Nanobody replacements at the surface of a DUF2442 protein

How can a binder grip a surface that mixes exposed backbone, greasy side chains and charges of both signs? It must pair hydrogen-bonding groups and cover nonpolar patches without stranding a charge away from water. That is the problem posed by this site on a DUF2442 domain-containing protein from Herbaspirillum, and the binder here is a nanobody. All structures and binding effects below are computed, and none has been measured.

Target sequence: MRWEVVELKQCGKYALQVRFRDGMEGSVRFLPSFFRGVFAELQDPAQFSRVRLVDGVVTWPGELDLAPDAMHDEIKRNGQWLLA

Starting nanobody: DVQLVESGGGLVQAGGSLRLSCAASGFSLSTSNVYWGRQAPGKGREWVSGIFGIHAARAYASSVKGRFTISRDNAKNTLYLQMNNLKPEDTALYYCVKSLSGYLDRNVLGSTDVYWGQGTQVTVSS

Here is the predicted structure of the unmutated complex.
Amino acid sequence: MRWEVVELKQCGKYALQVRFRDGMEGSVRFLPSFFRGVFAELQDPAQFSRVRLVDGVVTWPGELDLAPDAMHDEIKRNGQWLLA
Amino acid sequence: DVQLVESGGGLVQAGGSLRLSCAASGFSLSTSNVYWGRQAPGKGREWVSGIFGIHAARAYASSVKGRFTISRDNAKNTLYLQMNNLKPEDTALYYCVKSLSGYLDRNVLGSTDVYWGQGTQVTVSS
């Protein structure tokens, strides 16, 4: 079943709060080491803050997003998702 | 031994859809940076999409965002590219790439530290 994110809020400099269609909630946090390669530009807070939902997917400008199934799995397992 | 085997290509009309598969062996997709690239006849290789290892963070070329979706099935160790609303300019040999790098790199197709599949042909007729 497709894991759709229905609510997204930025809750810190590099932290997001999400809620899925099934009601599950959790946080997504980003360590400095994540901001390499294609994601390097998101270390700029102005760019990070442009995060939005596109068809239930957490997305940034620059054609970057996070797979909702992986997000759901990690939040289900740990209550949060820490990206490094 | 690392092996990447693409399948799912074919002939399709413009506006149609195809799903490409890349069966991986010799490594785990769940912890690897893997990509789709393509090469049209007489043109250079074009970076299409990548998925970052353990986190499944994704990046796309601007020409395919909104139409193509990269995904993987860790249990089957298989990478996918769902291609919707296909256009004649999407005609190319599509191949998957495994990088040894610790991060997702848009320049991966120019690197020597990568493994290549042989590719699957996609042809989109007008």
């Amino acid at each position: 079943m497709r894991w759709e994110v229905v609510e997204l809020k930025q809750c810190g400099k590099y932290a997001l709060q999400v809620r899925f269609r099934d009601g599950m909630e959790g946080s997504v946090r980003f360590l400095p080491s994540f901001f390499r390669g294609v994601f390097a530009e998101l270390q700029d807070p102005a760019q990070f803050s442009r995060v939005r939902l596109v068809d239930g997917v957490v997305t940034w400008p620059g054609e970057l997003d996070l797979a909702p199934d992986a997000m759901h799995d990690e939040i289900k397992r740990n209550g949060q998702w820490l990206l490094a | 031994d690392v092996q990447l085997v693409e399948s799912g290509g074919g002939l399709v009309q413009a506006g149609g859809s195809l799903r490409l598969s890349c069966a991986a062996s010799g490594f785990s997709l769940s912890t690897s940076n893997v990509y789709w690239g393509r090469q049209a006849p007489g043109k250079g290789r074009e970076w299409v999409s990548g998925i970052f290892g353990i986190h499944a963070a994704r990046a796309y070329a601007s020409s395919v965002k909104g139409r193509f979706t990269i995904s993987r099935d860790n249990a089957k160790n298989t990478l996918y590219l769902q291609m919707n609303n296909l256009k004649p300019e999407d005609t190319a040999l599509y191949y998957c790439v495994k990088s040894l790098s610790g991060y997702l790199d848009r320049n991966v197709l120019g690197s020597t530290d990568v493994y290549w599949g042989q590719g699957t042909q996609v042809t989109v007729s007008s």

Numbering runs sequentially along each chain and follows no antibody scheme. At the outset, the binder's CDR2 loop and adjoining framework lie along target residues Glu63 to Ala67, while its CDR3 loop meets Arg36 to Phe39. Each mutant is compared with the parent, the best design so far. In the questions, replaced residues belong to the binder and the residues they touch belong to the target.

1. Q: In CDR3, the Gly102 backbone hydrogen-bonds to Arg36, and Tyr103 rests against Arg36 and Gly37. What do G102D and Y103Q do? A: They are expected to enhance affinity, and the mutant becomes the parent. Asp102 and Gln103 make the same contacts as their predecessors. An acid may suit the neighborhood of target Arg36, but no salt bridge appears, and the contacts leave the gain unexplained.

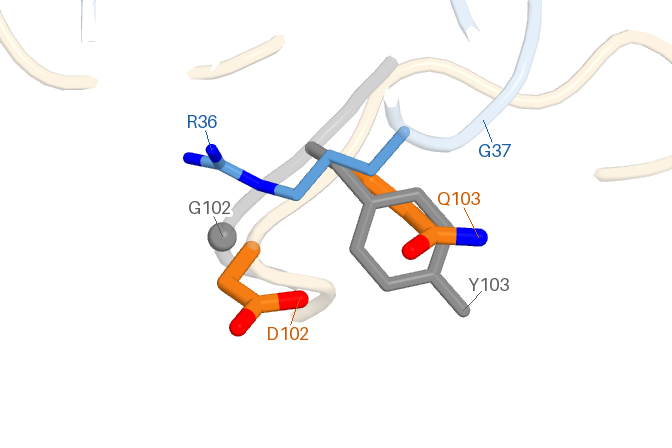
G102D and Y103Q beside target Arg36 and Gly37, with old side chains gray, new ones orange and target residues blue. The close-ups each come from a single predicted structure, whose polar contacts are dashed; a bond that most other predictions lack is treated as absent in the text.

2. Q: His55 in CDR2 touches Leu83 and Ala84 and hydrogen-bonds to the Ala84 backbone, while Gln103 lies against Arg36 and Gly37. How does H55Y with Q103Y fare? A: Predicted affinity is about unchanged, so the parent stays. Tyr55 keeps the histidine's contacts and reaches target Phe34 and Trp81, while Tyr103 touches what glutamine did. Binder Asp102 gains a salt bridge to target Arg36, but binder Arg106 loses its hydrogen bond to target Gly62. These changes may offset each other.

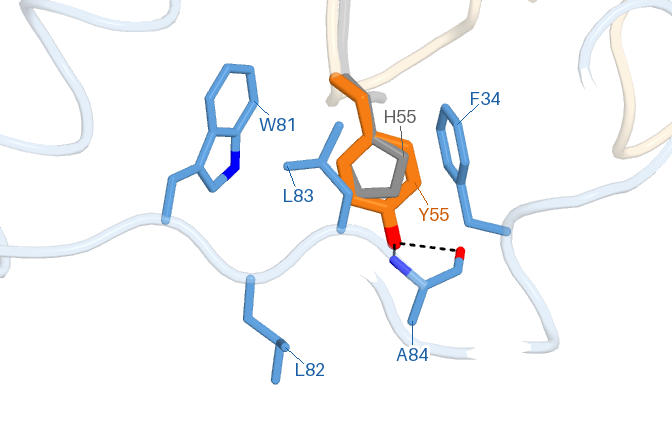
H55Y near target Phe34, Trp81, Leu83 and Ala84.

3. Q: Ala56 in CDR2 pairs its backbone with that of Ala67, and the Asp102 backbone bonds to Arg36. What follows from A56G and D102G? A: A predicted loss. Gly56 keeps the backbone bond and binder His55 reaches target Trp81, but Gly102 only grazes target Arg36. Glycines make loops more flexible, which may raise the cost of ordering them on binding.

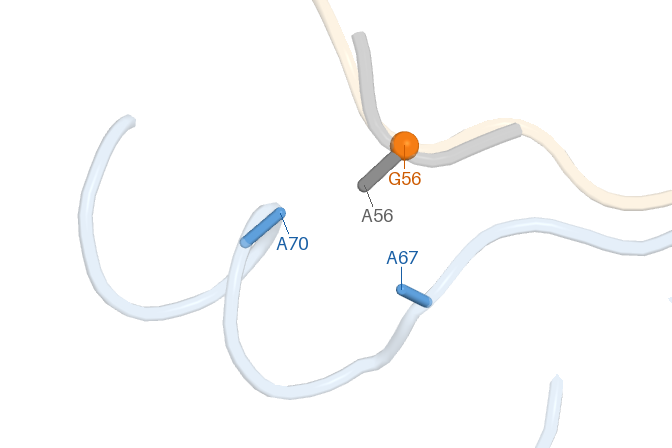
A56G beside target Ala67 and Ala70.

4. Q: In CDR3, Leu104 pairs backbones with Val38 and nestles against Val38 and Phe39. Arg106 touches Val38 and hydrogen-bonds to the Gly62 backbone. What is the effect of L104I and R106K? A: The predicted effect is strongly negative. Ile104 keeps the backbone bond, but its packing shifts from target Val38 toward Arg36 and Gly37, which binder Gln103 leaves. Lys106 loses the hydrogen bond and scarcely reaches target Val38, although binder Phe52 now touches it. Isoleucine's branch near the backbone and lysine's smaller charged tip may both unsettle the loop.

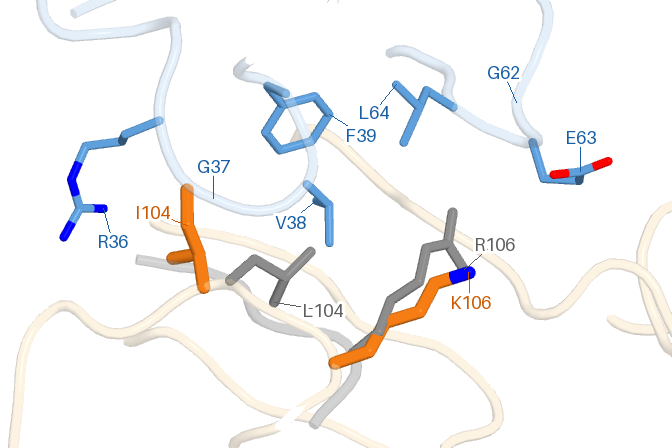
L104I and R106K with target Arg36 to Phe39 and Gly62.

5. Q: Arg58 in CDR2 pairs backbones with Asp65, forms a salt bridge to it and lies against both Asp65 and Ala67. Gln103 touches Arg36 and Gly37. What about R58S with Q103E? A: The pair is expected to reduce affinity sharply. No reliable bound structure emerges, so new contacts are unknown. Serine has neither arginine's charge nor its reach, a plausible cause, though Glu103 may contribute.

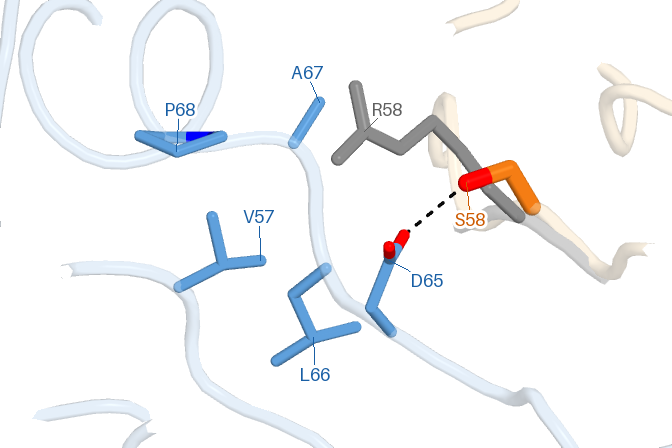
R58S near target Asp65 and Ala67.

6. Q: Ala57 in CDR2 sits against Phe34 and Phe39, and Asp105 in CDR3 just brushes Gly37 and Val38. How do A57P and D105R affect binding? A: They bring a large predicted loss and an uncertain pose. Proline could distort the stretch of binder backbone that pairs with the target, and the charge reversal at 105 could disturb CDR3.

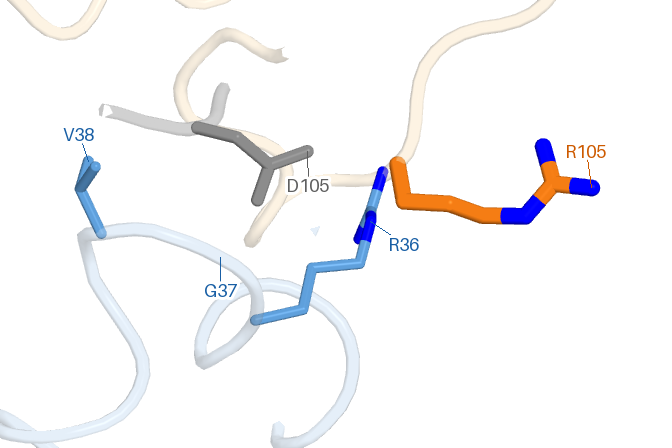
D105R overlaid on the parent's pose, near target Arg36, Gly37 and Val38.

7. Q: Phe52 in CDR2 contacts Phe39, and the Asp102 backbone bonds to Arg36. What happens with F52D and D102G? A: The result is a predicted gain, and this mutant is the new parent. Asp52 has no lasting target contact, Gly102 only skims target Arg36, and binder His55 now meets target Phe34. The contacts offer little explanation, though an acid at 52 might favor the nearby arginine from a distance. Since D102G appears in both a gain and a loss, its companion replacement seems to matter.

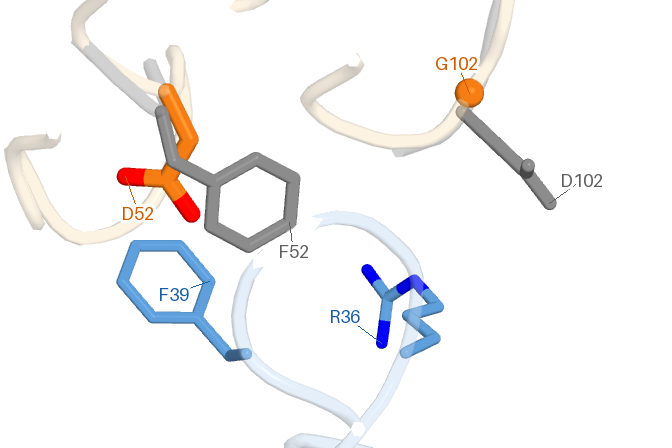
F52D and D102G with target Arg36 and Phe39.

8. Q: Arg58 holds Asp65 by backbone and salt bridge and touches Ala67, while Gln103 meets Arg36 and Gly37. How does the mutant with R58F and Q103L compare? A: Its predicted affinity falls steeply, and it cannot be placed on the target with confidence. Phenylalanine offers bulk but no charge to complement target Asp65. The share due to Leu103 is unknown.

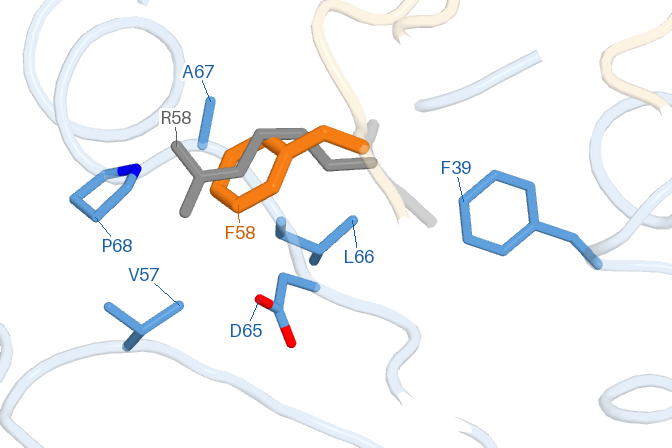
R58F near target Asp65, Leu66 and Ala67.

9. Q: His55 now touches Phe34 and Leu83 and bonds to the Ala84 backbone, and Gln103 still meets Arg36 and Gly37. What do H55Y and Q103Y do in this parent? A: The predicted effect is roughly neutral, and the parent is retained. Tyr55 keeps the hydrogen bond and adds packing with target Trp81 and Ala84, while Tyr103 matches the glutamine's contacts. Covering more surface need not improve a design.

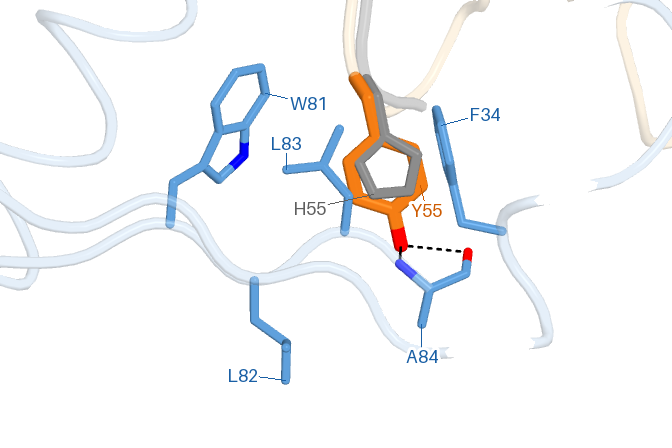
H55Y with target Phe34, Trp81, Leu83 and Ala84.

10. Q: Ala57 abuts Phe34 and Phe39, while Arg106 touches Val38 and bonds to the Gly62 backbone. What comes of A57I and R106Y? A: A large predicted loss, with no trustworthy model of the complex. Isoleucine may be too bulky where a methyl group already meets the aromatic rings, and tyrosine may not reproduce the arginine's hydrogen bond.

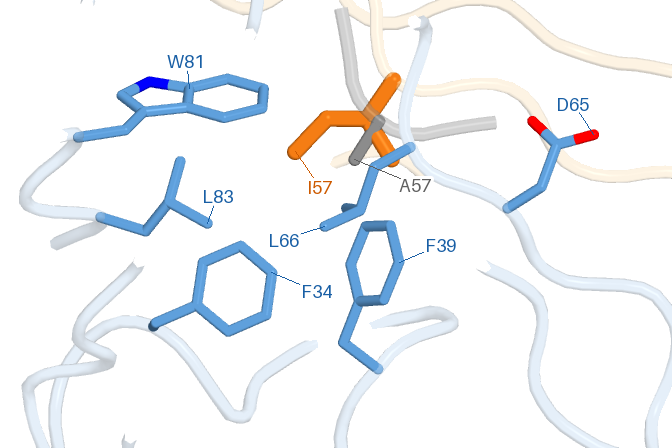
A57I beside target Phe34 and Phe39.

11. Q: Ala59 in CDR2 touches Val38, and Leu104 pairs backbones with Val38 while contacting it and Phe39. What is predicted for A59H with L104I? A: Affinity is expected to drop greatly. Ile104 keeps the leucine's contacts. His59 adds target Leu64 and bonds to the target Gly62 backbone, while binder Arg106 loses that bond and binder Gln103 gains one to target Gly37. Histidine may displace the arginine, but mutant 2 loses the same bond without net harm. L104I, shared with mutant 4, is also suspect.

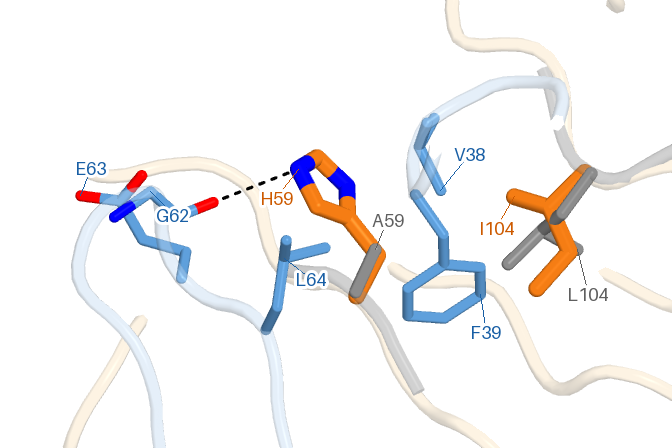
A59H and L104I with target Val38, Phe39, Gly62 and Leu64.

12. Q: Ala57 contacts Phe34 and Phe39, and Leu104 covers Val38 and Phe39, with a backbone bond to Val38. What do A57R and L104D do? A: The predicted effect is severely negative, and the binding pose is unresolved. Both replacements put charges against a nonpolar patch, where shedding water is probably costly.

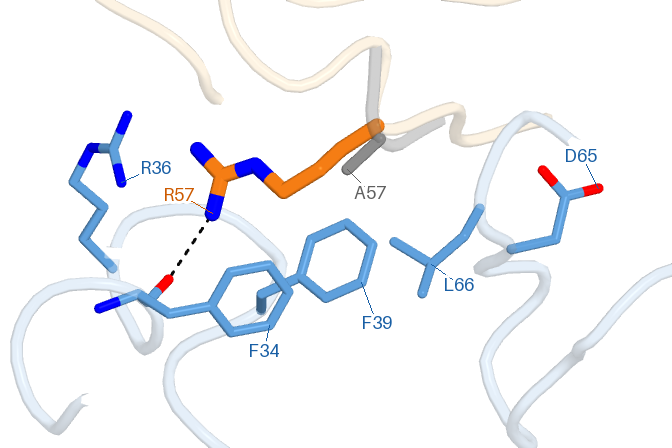
A57R near target Phe34, Arg36 and Phe39.

13. Q: Arg58 makes its salt bridge and backbone bond to Asp65, and Leu104 lies on Val38 and Phe39. How does R58Q with L104K fare? A: This mutant is expected to reduce affinity heavily and has no dependable pose. Glutamine can hydrogen-bond but cannot form the salt bridge, and lysine brings a charge to a greasy surface. Either could be responsible.

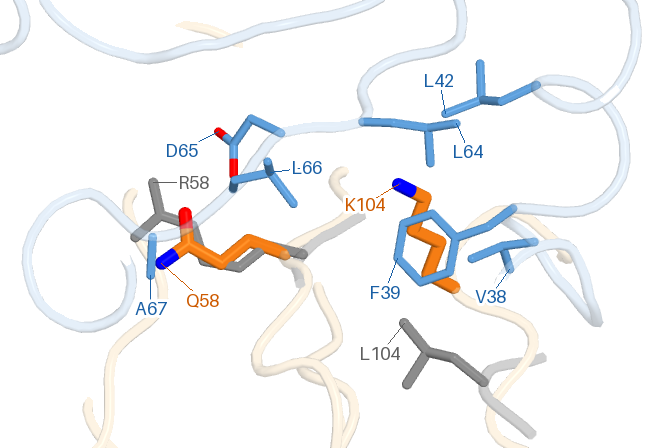
R58Q and L104K overlaid on the parent's pose, near target Val38, Phe39 and Asp65.

14. Q: Asp52 has no persistent partner, while His55 touches Phe34 and Leu83 and bonds to the Ala84 backbone. What follows from D52E and H55N? A: They are expected to enhance affinity, and the mutant takes over as parent. Glu52 forms a salt bridge with target Arg36 and lies against Phe39. Asn55 gives up target Phe34 but keeps Leu83 and the Ala84 bond. Glutamate's extra methylene probably supplies the reach that aspartate lacks, although the two replacements are not tested separately.

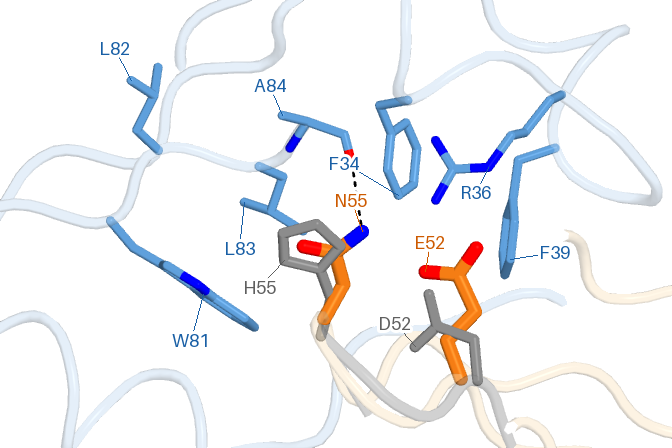
D52E and H55N with target Arg36, Phe39, Leu83 and Ala84.

15. Q: Asn55 touches Leu83 and bonds to the Ala84 backbone, while Arg106 touches Val38 and bonds to the Gly62 backbone. What is the effect of N55L and R106G? A: Predicted affinity suffers a large loss, and no convincing complex forms in the model. Unlike histidine, tyrosine and asparagine, leucine has no hydrogen-bonding side chain, and glycine removes the arginine side chain altogether. Both changes could matter.

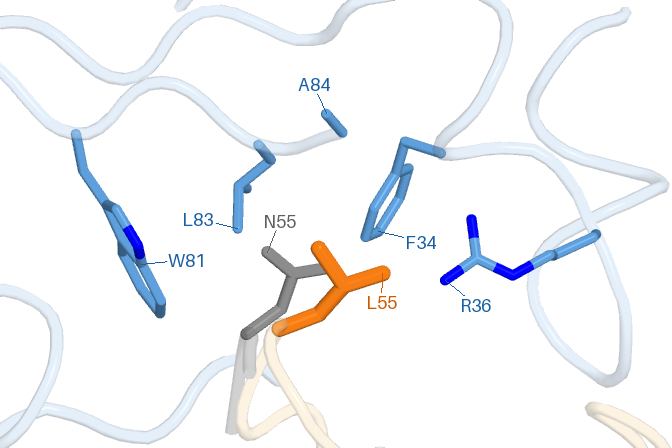
N55L near target Trp81, Leu83 and Ala84.

16. Q: Arg58 is salt-bridged to Asp65 and touches Ala67, while Asp105 lightly contacts Gly37 and Val38. What about R58K with D105N? A: The predicted effect is strongly negative, with the pose in doubt. Lysine keeps the charge, so arginine's flat, hydrogen-bond-rich tip may be what counts. Alternatively, Asp105 may help shape CDR3 despite its slight contact with the target.

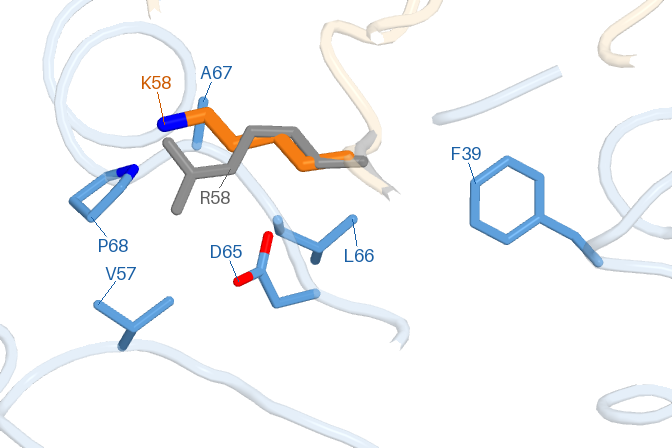
R58K overlaid on the parent's pose, near target Asp65 and Ala67.

17. Q: Glu52 forms a salt bridge to Arg36 and touches Phe39, and Ala57 meets Phe34 and Phe39. How do E52Y and A57M change binding? A: A large loss is predicted. Tyr52 keeps target Phe39 but forfeits the salt bridge. Met57 extends to target Trp60 and Leu66 as well as both phenylalanines. The added packing apparently cannot repay the lost charge pair, or may itself reflect crowding.

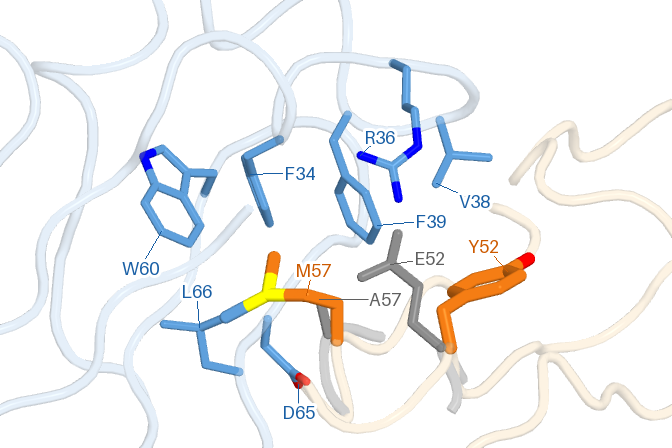
E52Y and A57M with target Phe34, Arg36, Phe39, Trp60 and Leu66.

18. Q: Arg58 engages Asp65 and Ala67, and Asp105 sits at the fringe of Gly37 and Val38. What do R58Y and D105L do? A: They are expected to reduce affinity greatly, and the model gives no firm placement. Like every other replacement at 58, tyrosine lacks the guanidinium group that meets target Asp65. Leu105 also removes an acid that the binder may need.

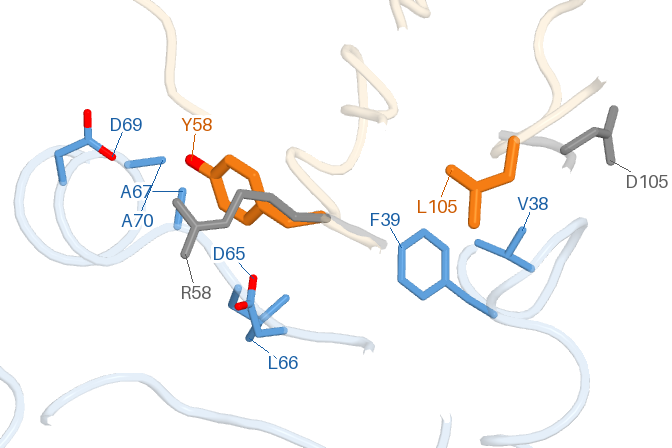
R58Y and D105L overlaid on the parent's pose, near target Val38, Asp65 and Ala67.

19. Q: Asn55 contacts Leu83 and bonds to the Ala84 backbone, while Asp105 grazes Gly37 and Val38. How does N55I with D105L compare? A: It shows a steep predicted loss, without a credible pose. Isoleucine, like leucine, has no polar group for the target backbone. However, every mutant lacking Asp105 also fares badly, so the cause remains ambiguous.

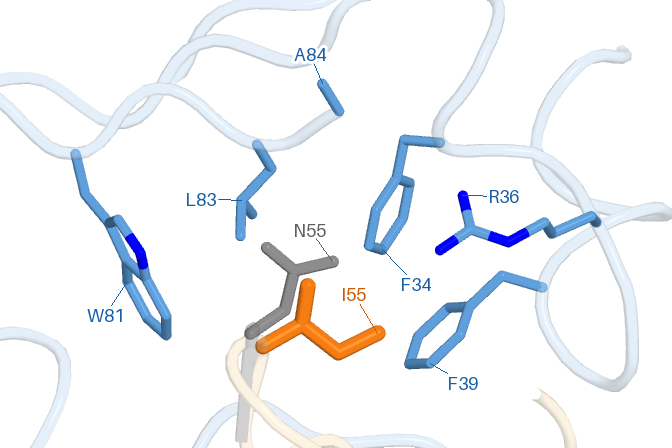
N55I near target Phe34, Leu83 and Ala84.

The best design overall is mutant 14. It differs from the start by F52E, H55N and Y103Q, with Gly102 restored. Its interface is modelled with confidence, and its predicted binding is far better than that of the starting nanobody.

Final nanobody: DVQLVESGGGLVQAGGSLRLSCAASGFSLSTSNVYWGRQAPGKGREWVSGIEGINAARAYASSVKGRFTISRDNAKNTLYLQMNNLKPEDTALYYCVKSLSGQLDRNVLGSTDVYWGQGTQVTVSS

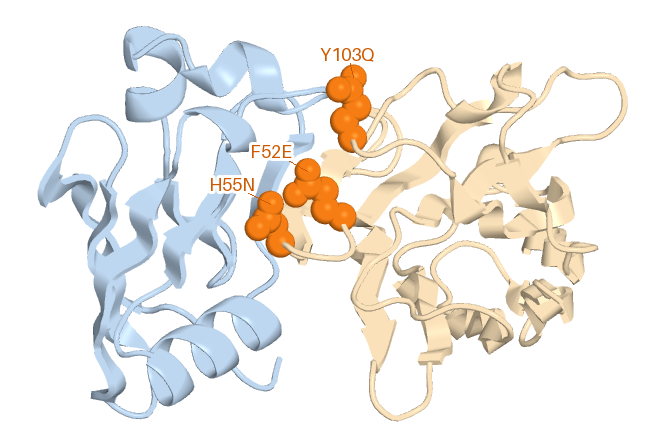
The final complex, with the target pale blue, the binder pale orange and side chains that differ from the start as orange spheres.

What does this target want from a binder? The predictions favor backbone pairing, from binder Ala56, Arg58 and Tyr60 to target Ala67, Asp65 and Glu63, and from binder Leu104 to target Val38. Around that scaffold they favor complementary charges: binder Arg58 and Lys65 for target Asp65, and glutamate at 52 for target Arg36. The nonpolar patch of target Phe34, Val38 and Phe39 appears best served by a small alanine at binder position 57 and leucine at 104. Position 55 suits a side chain that can hydrogen-bond to target Ala84, and 106 an arginine reaching target Gly62. Positions 102 and 103 seem more forgiving.

The predictions disfavor bulk or proline at 57, charge or isoleucine at 104, aliphatic side chains at 55, and the loss of binder Arg58, Asp105 or Arg106. Because every mutant carries two replacements, each of these preferences is an inference from paired changes.